# Minibinder design against a Roseivirga pacifica STAS/SEC14 domain-containing protein

Target sequence (possibly one domain of the protein): MKLYCYLQLKPIKQVKFVSPIGEQIKAIDPSIIQFEADNQSDLYHLKRGVEFIEESGIILLHLDALPNEKIGPLSKLLETIRRHKKSVSVIWEGEHDMLSKTISMLNPQKEYQLNKIDWEEVKNAFAASL

Starting binder: QLSFQELNDMFMILQRQIRYLARKLVRAQEAKEAEAEEGEEEESEEEAEEIEEEIRELRRMLKIVKKLSRIVDKQLSRRLRALAQ

Predicted structure:
Amino acid sequence: MKLYCYLQLKPIKQVKFVSPIGEQIKAIDPSIIQFEADNQSDLYHLKRGVEFIEESGIILLHLDALPNEKIGPLSKLLETIRRHKKSVSVIWEGEHDMLSKTISMLNPQKEYQLNKIDWEEVKNAFAASL
Amino acid sequence: QLSFQELNDMFMILQRQIRYLARKLVRAQEAKEAEAEEGEEEESEEEAEEIEEEIRELRRMLKIVKKLSRIVDKQLSRRLRALAQ
């Protein structure tokens, strides 16, 4: 399974309603499963994310973080990626020191800033995983 | 029967509704606290009652949407387990 995972570390009042790049992800490959969560998502929602991560071969992880926000329950998703040694590439939206340390432990194949995504490279990475 | 993609689309829509309602609930709770501070000196009972009614409705709607999300999630789990066989 191909997974795009949009994670927000924000106060609930600042959590975006939809992913800013969700339509672009759909355009490059409509078979990519999209999952969204934030650092206030309940355990039941996060268990869905864990199952998607476990069943995925390639994960595109989009991190939309404010610098002082807690990783909180989202750590369960990141630990699942680490424990299963999943192939992950990362899109950064914002800066967050503790999250950056956690992500480095996942050994991401590629890291992008949101405004500097190589969309052809992303498309080819998902296509090659078939 | 719904496809796996249709089930996931429903799950994402329900999660977005949960975020929307949670955001509105926080805003309503803040309005309640602001009104209570002002109301100790000159309280408007009608405004306070309207805010309380909105909070109750948002909580009820949140409970419903969360229950629906769990139903869809169970179907997604069954479909993923079936594919693993």
């Amino acid at each position: 399974m191909k997974l795009y995972c949009y994670l927000q570390l924000k106060p609930i009042k600042q959590v975006k309603f939809v992913s800013p790049i969700g339509e672009q992800i759909k355009a490059i490959d409509p078979s990519i499963i999209q999952f969204e969560a934030d650092n206030q998502s309940d355990l039941y929602h996060l268990k869905r994310g864990v199952e998607f991560i476990e069943e995925s071969g390639i994960i595109l992880l989009h991190l939309d973080a404010l610098p002082n926000e807690k990783i909180g329950p989202l750590s369960k998703l990141l630990e699942t990626i680490r424990r299963h040694k999943k192939s992950v590439s990362v899109i950064w939206e914002g800066e967050h020191d503790m999250l950056s340390k956690t992500i480095s432990m996942l050994n991401p194949q590629k890291e992008y800033q949101l405004n500097k995504i190589d969309w052809e490279e992303v498309k080819n990475a998902f296509a090659a995983s078939l | 029967q719904l496809s796996f993609q249709e089930l996931n689309d429903m799950f994402m829509i329900l999660q977005r509704q949960i975020r929307y309602l949670a955001r509105k609930l926080v805003r309503a709770q803040e309005a309640k606290e602001a009104e209570a501070e002002e109301g100790e000196e000159e309280e408007s009972e009608e405004e306070a009652e309207e805010i309380e009614e909105e909070i109750r409705e948002l909580r009820r709607m949140l409970k419903i949407v969360k229950k629906l999300s769990r139903i869809v999630d169970k179907q997604l789990s069954r479909r993923l387990r079936a594919l693993a066989q």

All structures and binding changes here are computational predictions, not experimental observations.

## Around target Phe52 and Arg48

The first variant, Phe4His, replaces a ring in binder helix 1 that rests against target Met1, Ile33 and Phe52. Predicted binding is essentially unchanged, and the starting design is kept. His4 only grazes Ile33, but new contacts elsewhere, including a salt bridge from binder Lys66 to target Asp42, may compensate.

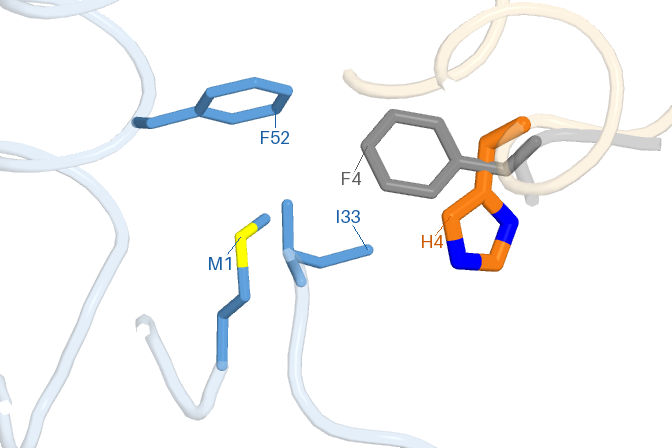
Phe4His beside target Met1, Ile33 and Phe52, with the old side chain gray, the new one orange and target residues blue. Dashes in these pictures mark polar contacts in a single prediction; a bond that most other predictions lack is treated as absent in the text.

In Asn8Ile/Gln15Leu/Leu76Gln, the original binder Asn8 hydrogen-bonds to the target's Gln34 backbone and touches its Phe52, Gln15 hydrogen-bonds to target His45, and Leu76 lies against target Arg48. The variant is predicted to bind much more weakly. Its placement on the target is uncertain. Removing two hydrogen-bonding side chains could contribute, but no single mutation can be blamed.

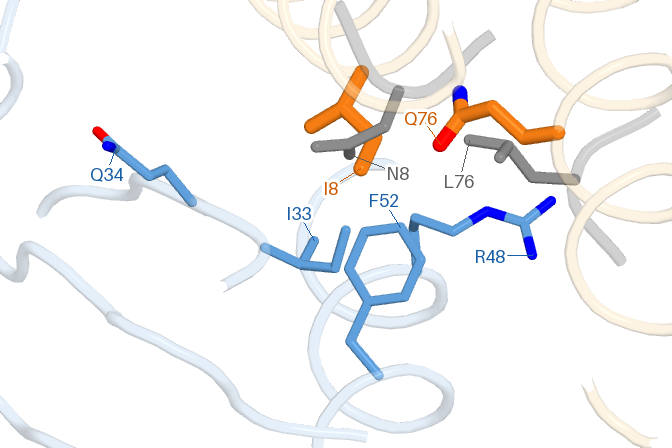
Asn8Ile and Leu76Gln with target Ile33, Gln34, Arg48 and Phe52.

Leu76Gln alone changes just the helix 2 residue that touches target Arg48. The predicted effect is negative, though smaller than that of the triple mutation. Again the model cannot place the binder reliably. Leucine probably suits the hydrocarbon stretch of the arginine better than a polar amide does.

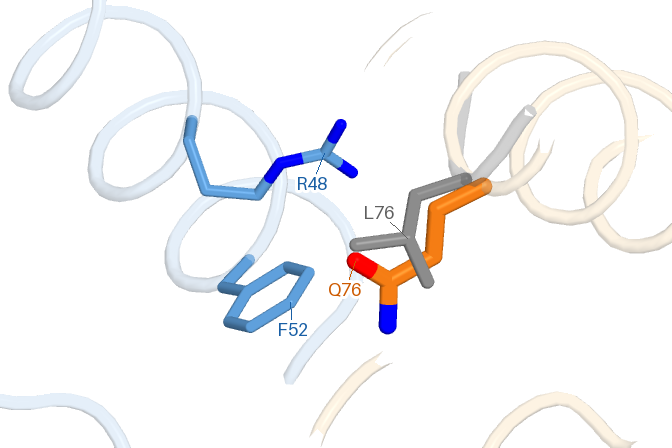
Leu76Gln with target Arg48 and Phe52.

## The target helix from Tyr44 to Glu51

Arg70Ala shortens a helix 2 side chain that leans on target Tyr44. It is predicted to diminish binding. Ala70 makes no consistent target contact, suggesting that it takes a long side chain to reach the tyrosine ring.

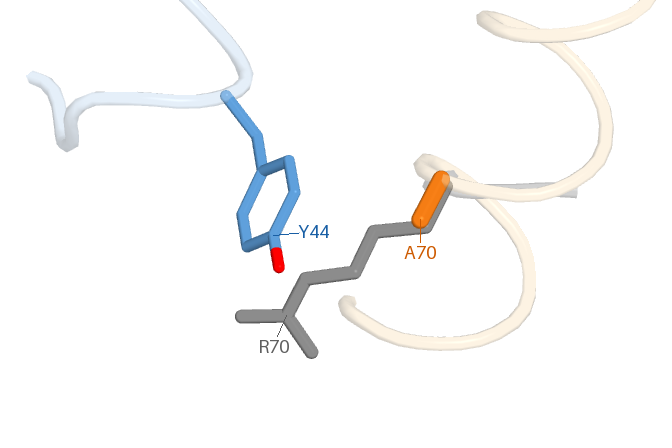
Arg70Ala with target Tyr44.

Ser77Met removes a binder hydroxyl that hydrogen-bonds to target Arg48 and Glu51. Predicted binding is weaker. Met77 merely brushes target Lys47, Arg48 and Glu51, and a bulky nonpolar group is probably a poor match for these charged neighbors.

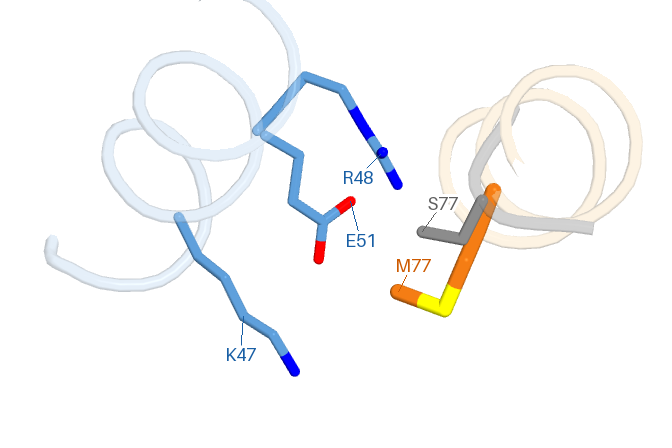
Ser77Met with target Lys47, Arg48 and Glu51.

## Along binder helix 1

Asn8Tyr/Ala22Leu/Glu30Asp alters three binder contacts: Asn8 with target Gln34 and Phe52, Ala22 with target Ile12, and the salt bridge from Glu30 to target Lys13. This variant is predicted to bind worse. Tyr8 keeps the backbone hydrogen bond and adds target Ile33, Leu22 still touches Ile12, and Asp30 retains the salt bridge with less packing. Binder Phe4 and Met12 each lose a contact, perhaps through crowding by the tyrosine, but the three effects cannot be separated.

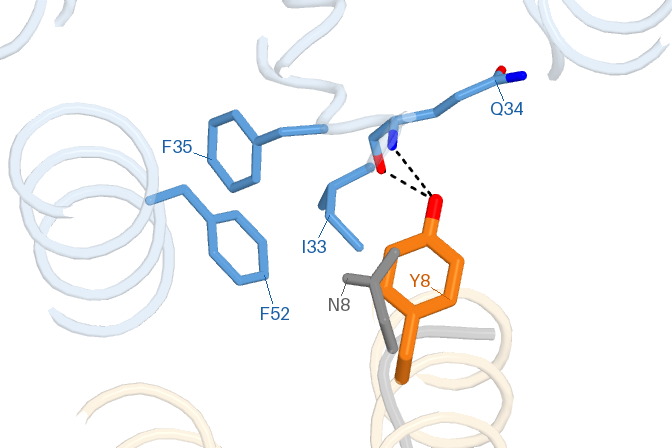
Asn8Tyr with target Ile33, Gln34, Phe35 and Phe52.

Arg16Lys swaps a binder residue that lies over target Phe17 and Val18 and forms a salt bridge with target Glu36. The model predicts no real change, so arginine stays. Lys16 gives up the packing but keeps the salt bridge, which suggests that charge matters most here.

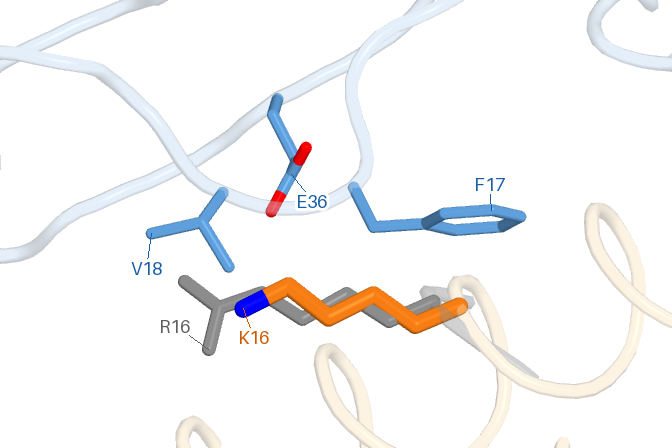
Arg16Lys with target Phe17, Val18 and Glu36.

Phe11Tyr adds a hydroxyl to a binder ring seated among target Phe35, His45 and Arg48. It is predicted to boost binding greatly, and this becomes the best design so far. Tyr11 leaves Phe35 but still contacts His45 and Arg48, and now hydrogen-bonds to His45. The likely advantage is a polar partner for the histidine on a ring that already fits. Binder Arg19 also gains a hydrogen bond to the target's Lys16 backbone.

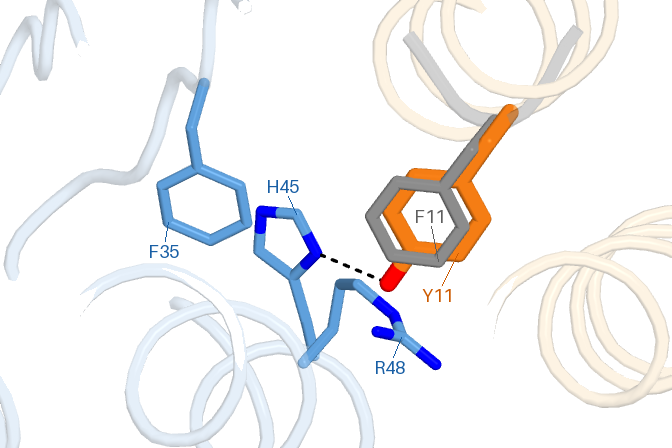
Phe11Tyr with target Phe35, His45 and Arg48.

Next comes Arg27Thr/Glu37Arg/Ser77Asp. Binder Arg27 hardly reaches target Lys13, Glu37 has no regular target partner, and Ser77, on helix 2, hydrogen-bonds to target Arg48 and Glu51. The predicted effect is neutral, and none of these mutations is retained. Thr27 and Arg37 remain peripheral, while Asp77 loses the hydrogen bonds and sits near the like charge of Glu51. The contacts do not explain why this is tolerated.

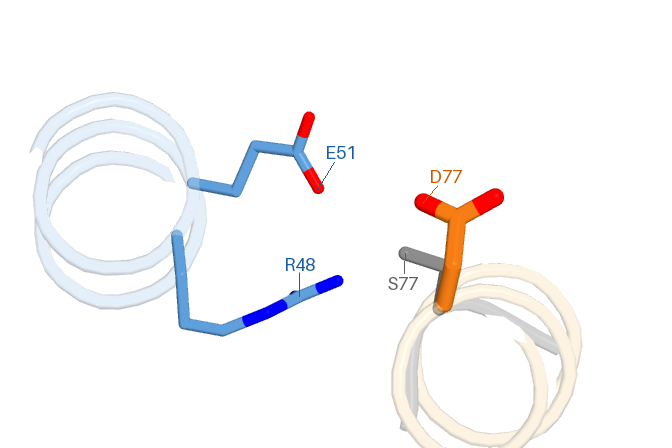
Ser77Asp with target Arg48 and Glu51.

## Back to the patch around target Phe52

Phe4Trp enlarges the binder ring that meets target Met1, Ile33 and Phe52. Relative to the best design so far, predicted binding is weaker. Trp4 touches only Ile33, and binder Asn8 loses its contact with Phe52. Since the smaller histidine was tolerated despite making little contact, excess bulk is the likelier problem.

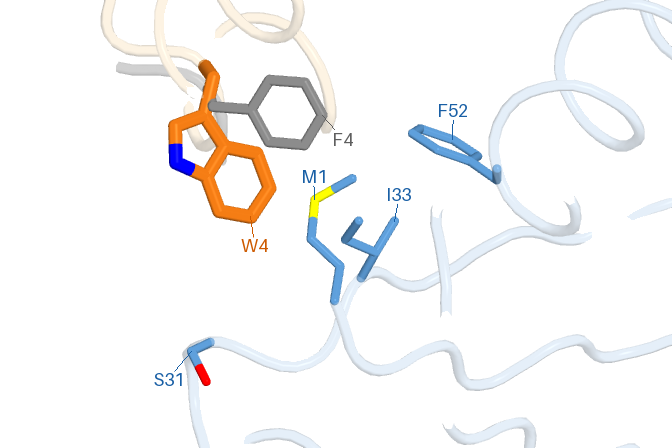
Phe4Trp with target Met1, Ser31, Ile33 and Phe52.

Leu80Met changes a helix 2 residue nestled against target Glu51, Phe52 and Glu55. Predicted binding stays about level, and leucine is kept. Met80 preserves these contacts and also reaches target Met1, so either nonpolar side chain seems adequate.

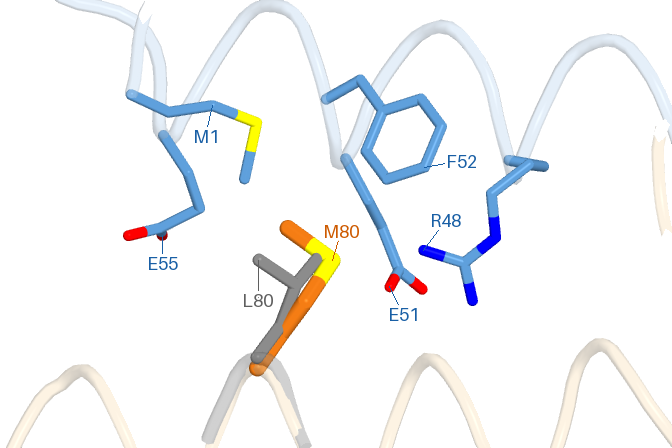
Leu80Met with target Met1, Arg48, Glu51, Phe52 and Glu55.

Phe4Tyr puts a hydroxyl on the binder ring facing target Met1, Ile33 and Phe52. The variant is predicted to bind more weakly. Tyr4 still touches Met1 and Ile33, but both it and binder Asn8 lose Phe52. Unlike the hydroxyl at position 11, this one finds no hydrogen-bond partner on the target, and its extra length may disturb the fit.

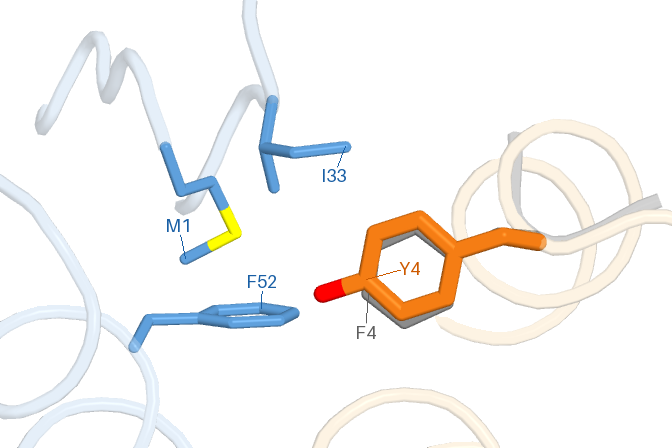
Phe4Tyr with target Met1, Ile33 and Phe52.

Leu76His places an imidazole where the binder's leucine meets target Arg48. The predicted effect is strongly negative. His76 hydrogen-bonds to Arg48 and touches target Phe52, yet binder Asp73 loses a backbone hydrogen bond with Arg48 and binder Phe4 loses Phe52. Together with the glutamine result, this suggests that the site prefers a nonpolar side chain, even when a polar one adds contacts.

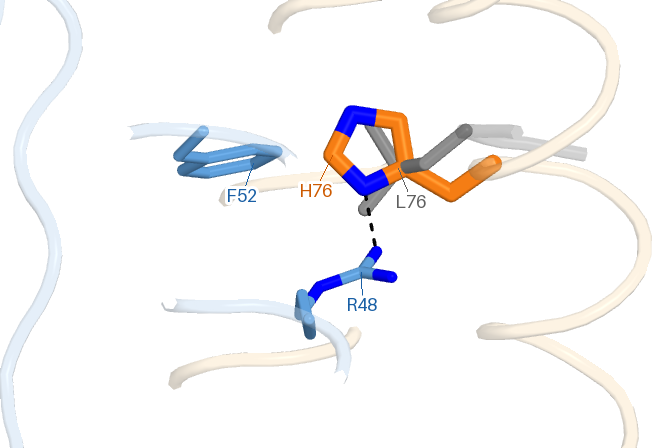
Leu76His with target Arg48 and Phe52.

## Around target Phe17 and Glu36

Arg19Gln replaces a well-connected helix 1 residue: the arginine forms salt bridges with target Glu36 and Asp38, hydrogen-bonds to the target backbone at Lys16 and Ala37, and touches target Val15. Predicted binding is far weaker. Gln19 manages only a hydrogen bond to Asp38, probably because it lacks both the charge and the reach to serve so many partners.

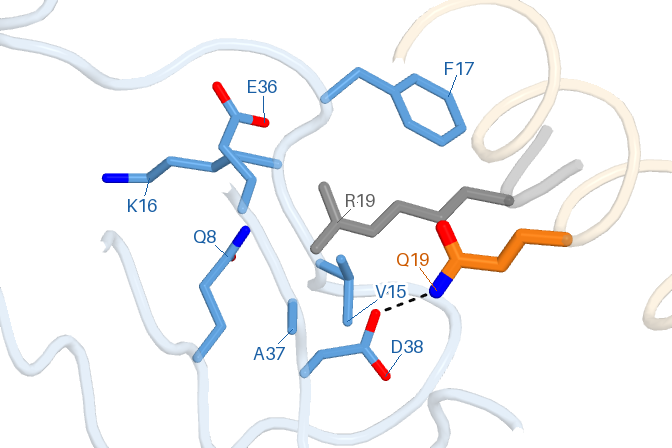
Arg19Gln with target Val15, Lys16, Phe17, Glu36, Ala37 and Asp38.

Tyr20Trp widens the binder ring that rests on target Phe17. The variant is predicted to bind about as well, and tyrosine stays. Trp20 touches the same residue, so the added surface apparently finds no use.

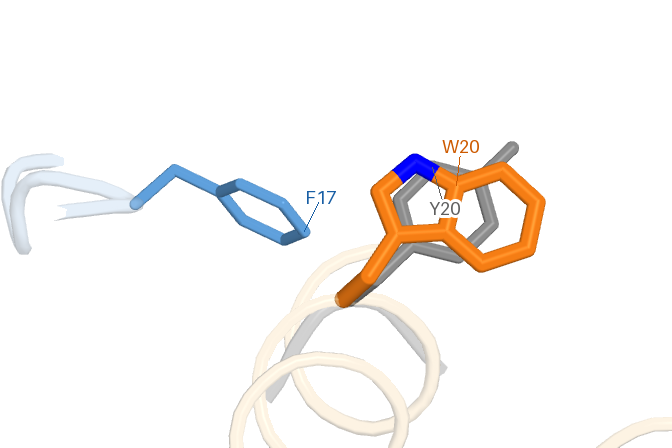
Tyr20Trp with target Phe17.

Met12Arg introduces a charge where the binder's methionine lies against target Phe35 and Glu36. This variant is predicted to bind more tightly and becomes the best design so far, carrying both Tyr11 and Arg12. The arginine hydrogen-bonds to and packs against target Gln34 and forms a salt bridge with Glu36. It likely matches these polar strand residues better than methionine does.

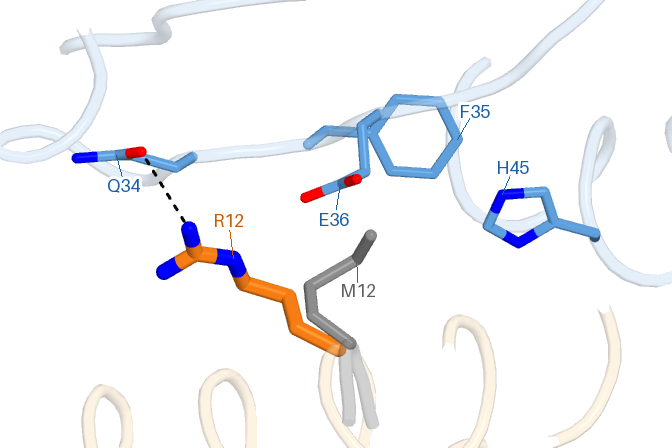
Met12Arg with target Gln34, Phe35, Glu36 and His45.

## The edges of the interface

In Ala22Leu/Arg70Lys/Leu83Tyr, the original binder Ala22 only skims target Ile12, Arg70 touches target Tyr44 and shares a backbone hydrogen bond with it, and Leu83, near the end of helix 2, has no lasting target contact. Predicted binding is stronger, and all three mutations are kept.

Leu22 and Lys70 behave much like the residues they replace. Tyr83 reaches target Met1 and Ile33 and hydrogen-bonds to the target's Ser31 backbone, as binder Gln5 now also does. This extension of the interface plausibly explains the gain, although no variant tests Leu83Tyr alone. Binder Arg12 loses its salt bridge with target Glu36, so its contact with Gln34 may be the more durable one.

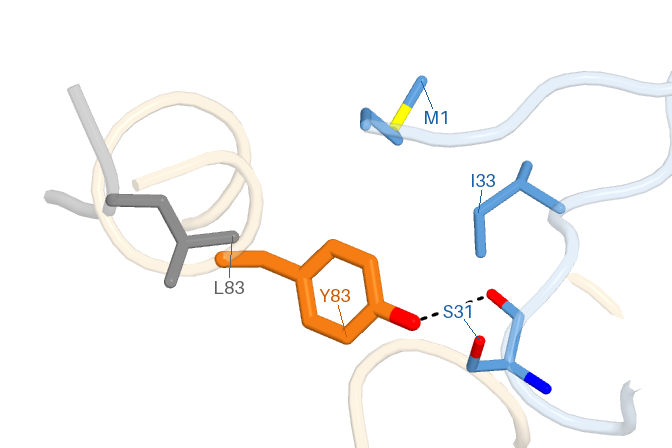
Leu83Tyr with target Met1, Ser31 and Ile33.

## The overall best design

The best design carries Phe11Tyr/Met12Arg/Ala22Leu/Arg70Lys/Leu83Tyr. It is predicted to bind far better than the starting binder, with a confidently modelled interface.

Final sequence: QLSFQELNDMYRILQRQIRYLLRKLVRAQEAKEAEAEEGEEEESEEEAEEIEEEIRELRRMLKIVKKLSKIVDKQLSRRLRAYAQ

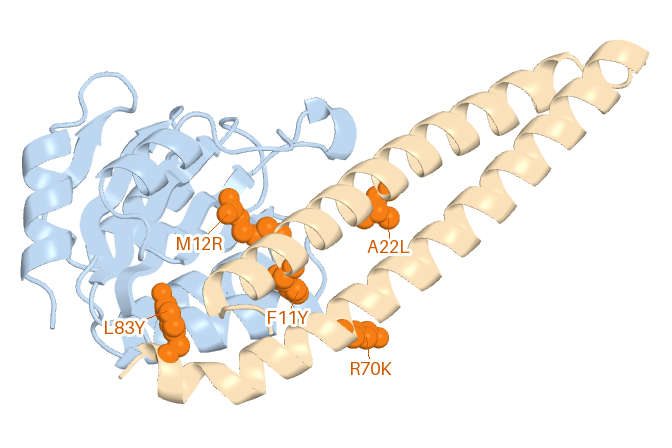
The final complex, with the target pale blue, the binder pale orange and side chains that differ from the start as orange spheres.

## What this target wants from a binder

On helix 1, the predictions favor side chains that combine packing with polar bonds: Tyr11 for target His45 and Arg48, Arg12 for target Gln34, and above all Arg19 beside target Asp38. Binder position 16 accepts arginine or lysine opposite target Glu36, and position 20 accepts tyrosine or tryptophan on target Phe17. Binder Asn8 and Gln15 are worth keeping, though they were changed only in combination.

On helix 2, the predictions favor a long side chain at position 70 for target Tyr44, leucine at 76 against target Arg48, a small polar residue at 77 near target Glu51, and leucine or methionine at 80 against target Phe52. Tyr83 appears useful for reaching target Met1, Ser31 and Ile33.

The changes to avoid, by these predictions, are rings larger than phenylalanine at binder position 4, glutamine at 19, alanine at 70, polar residues at 76 and methionine at 77.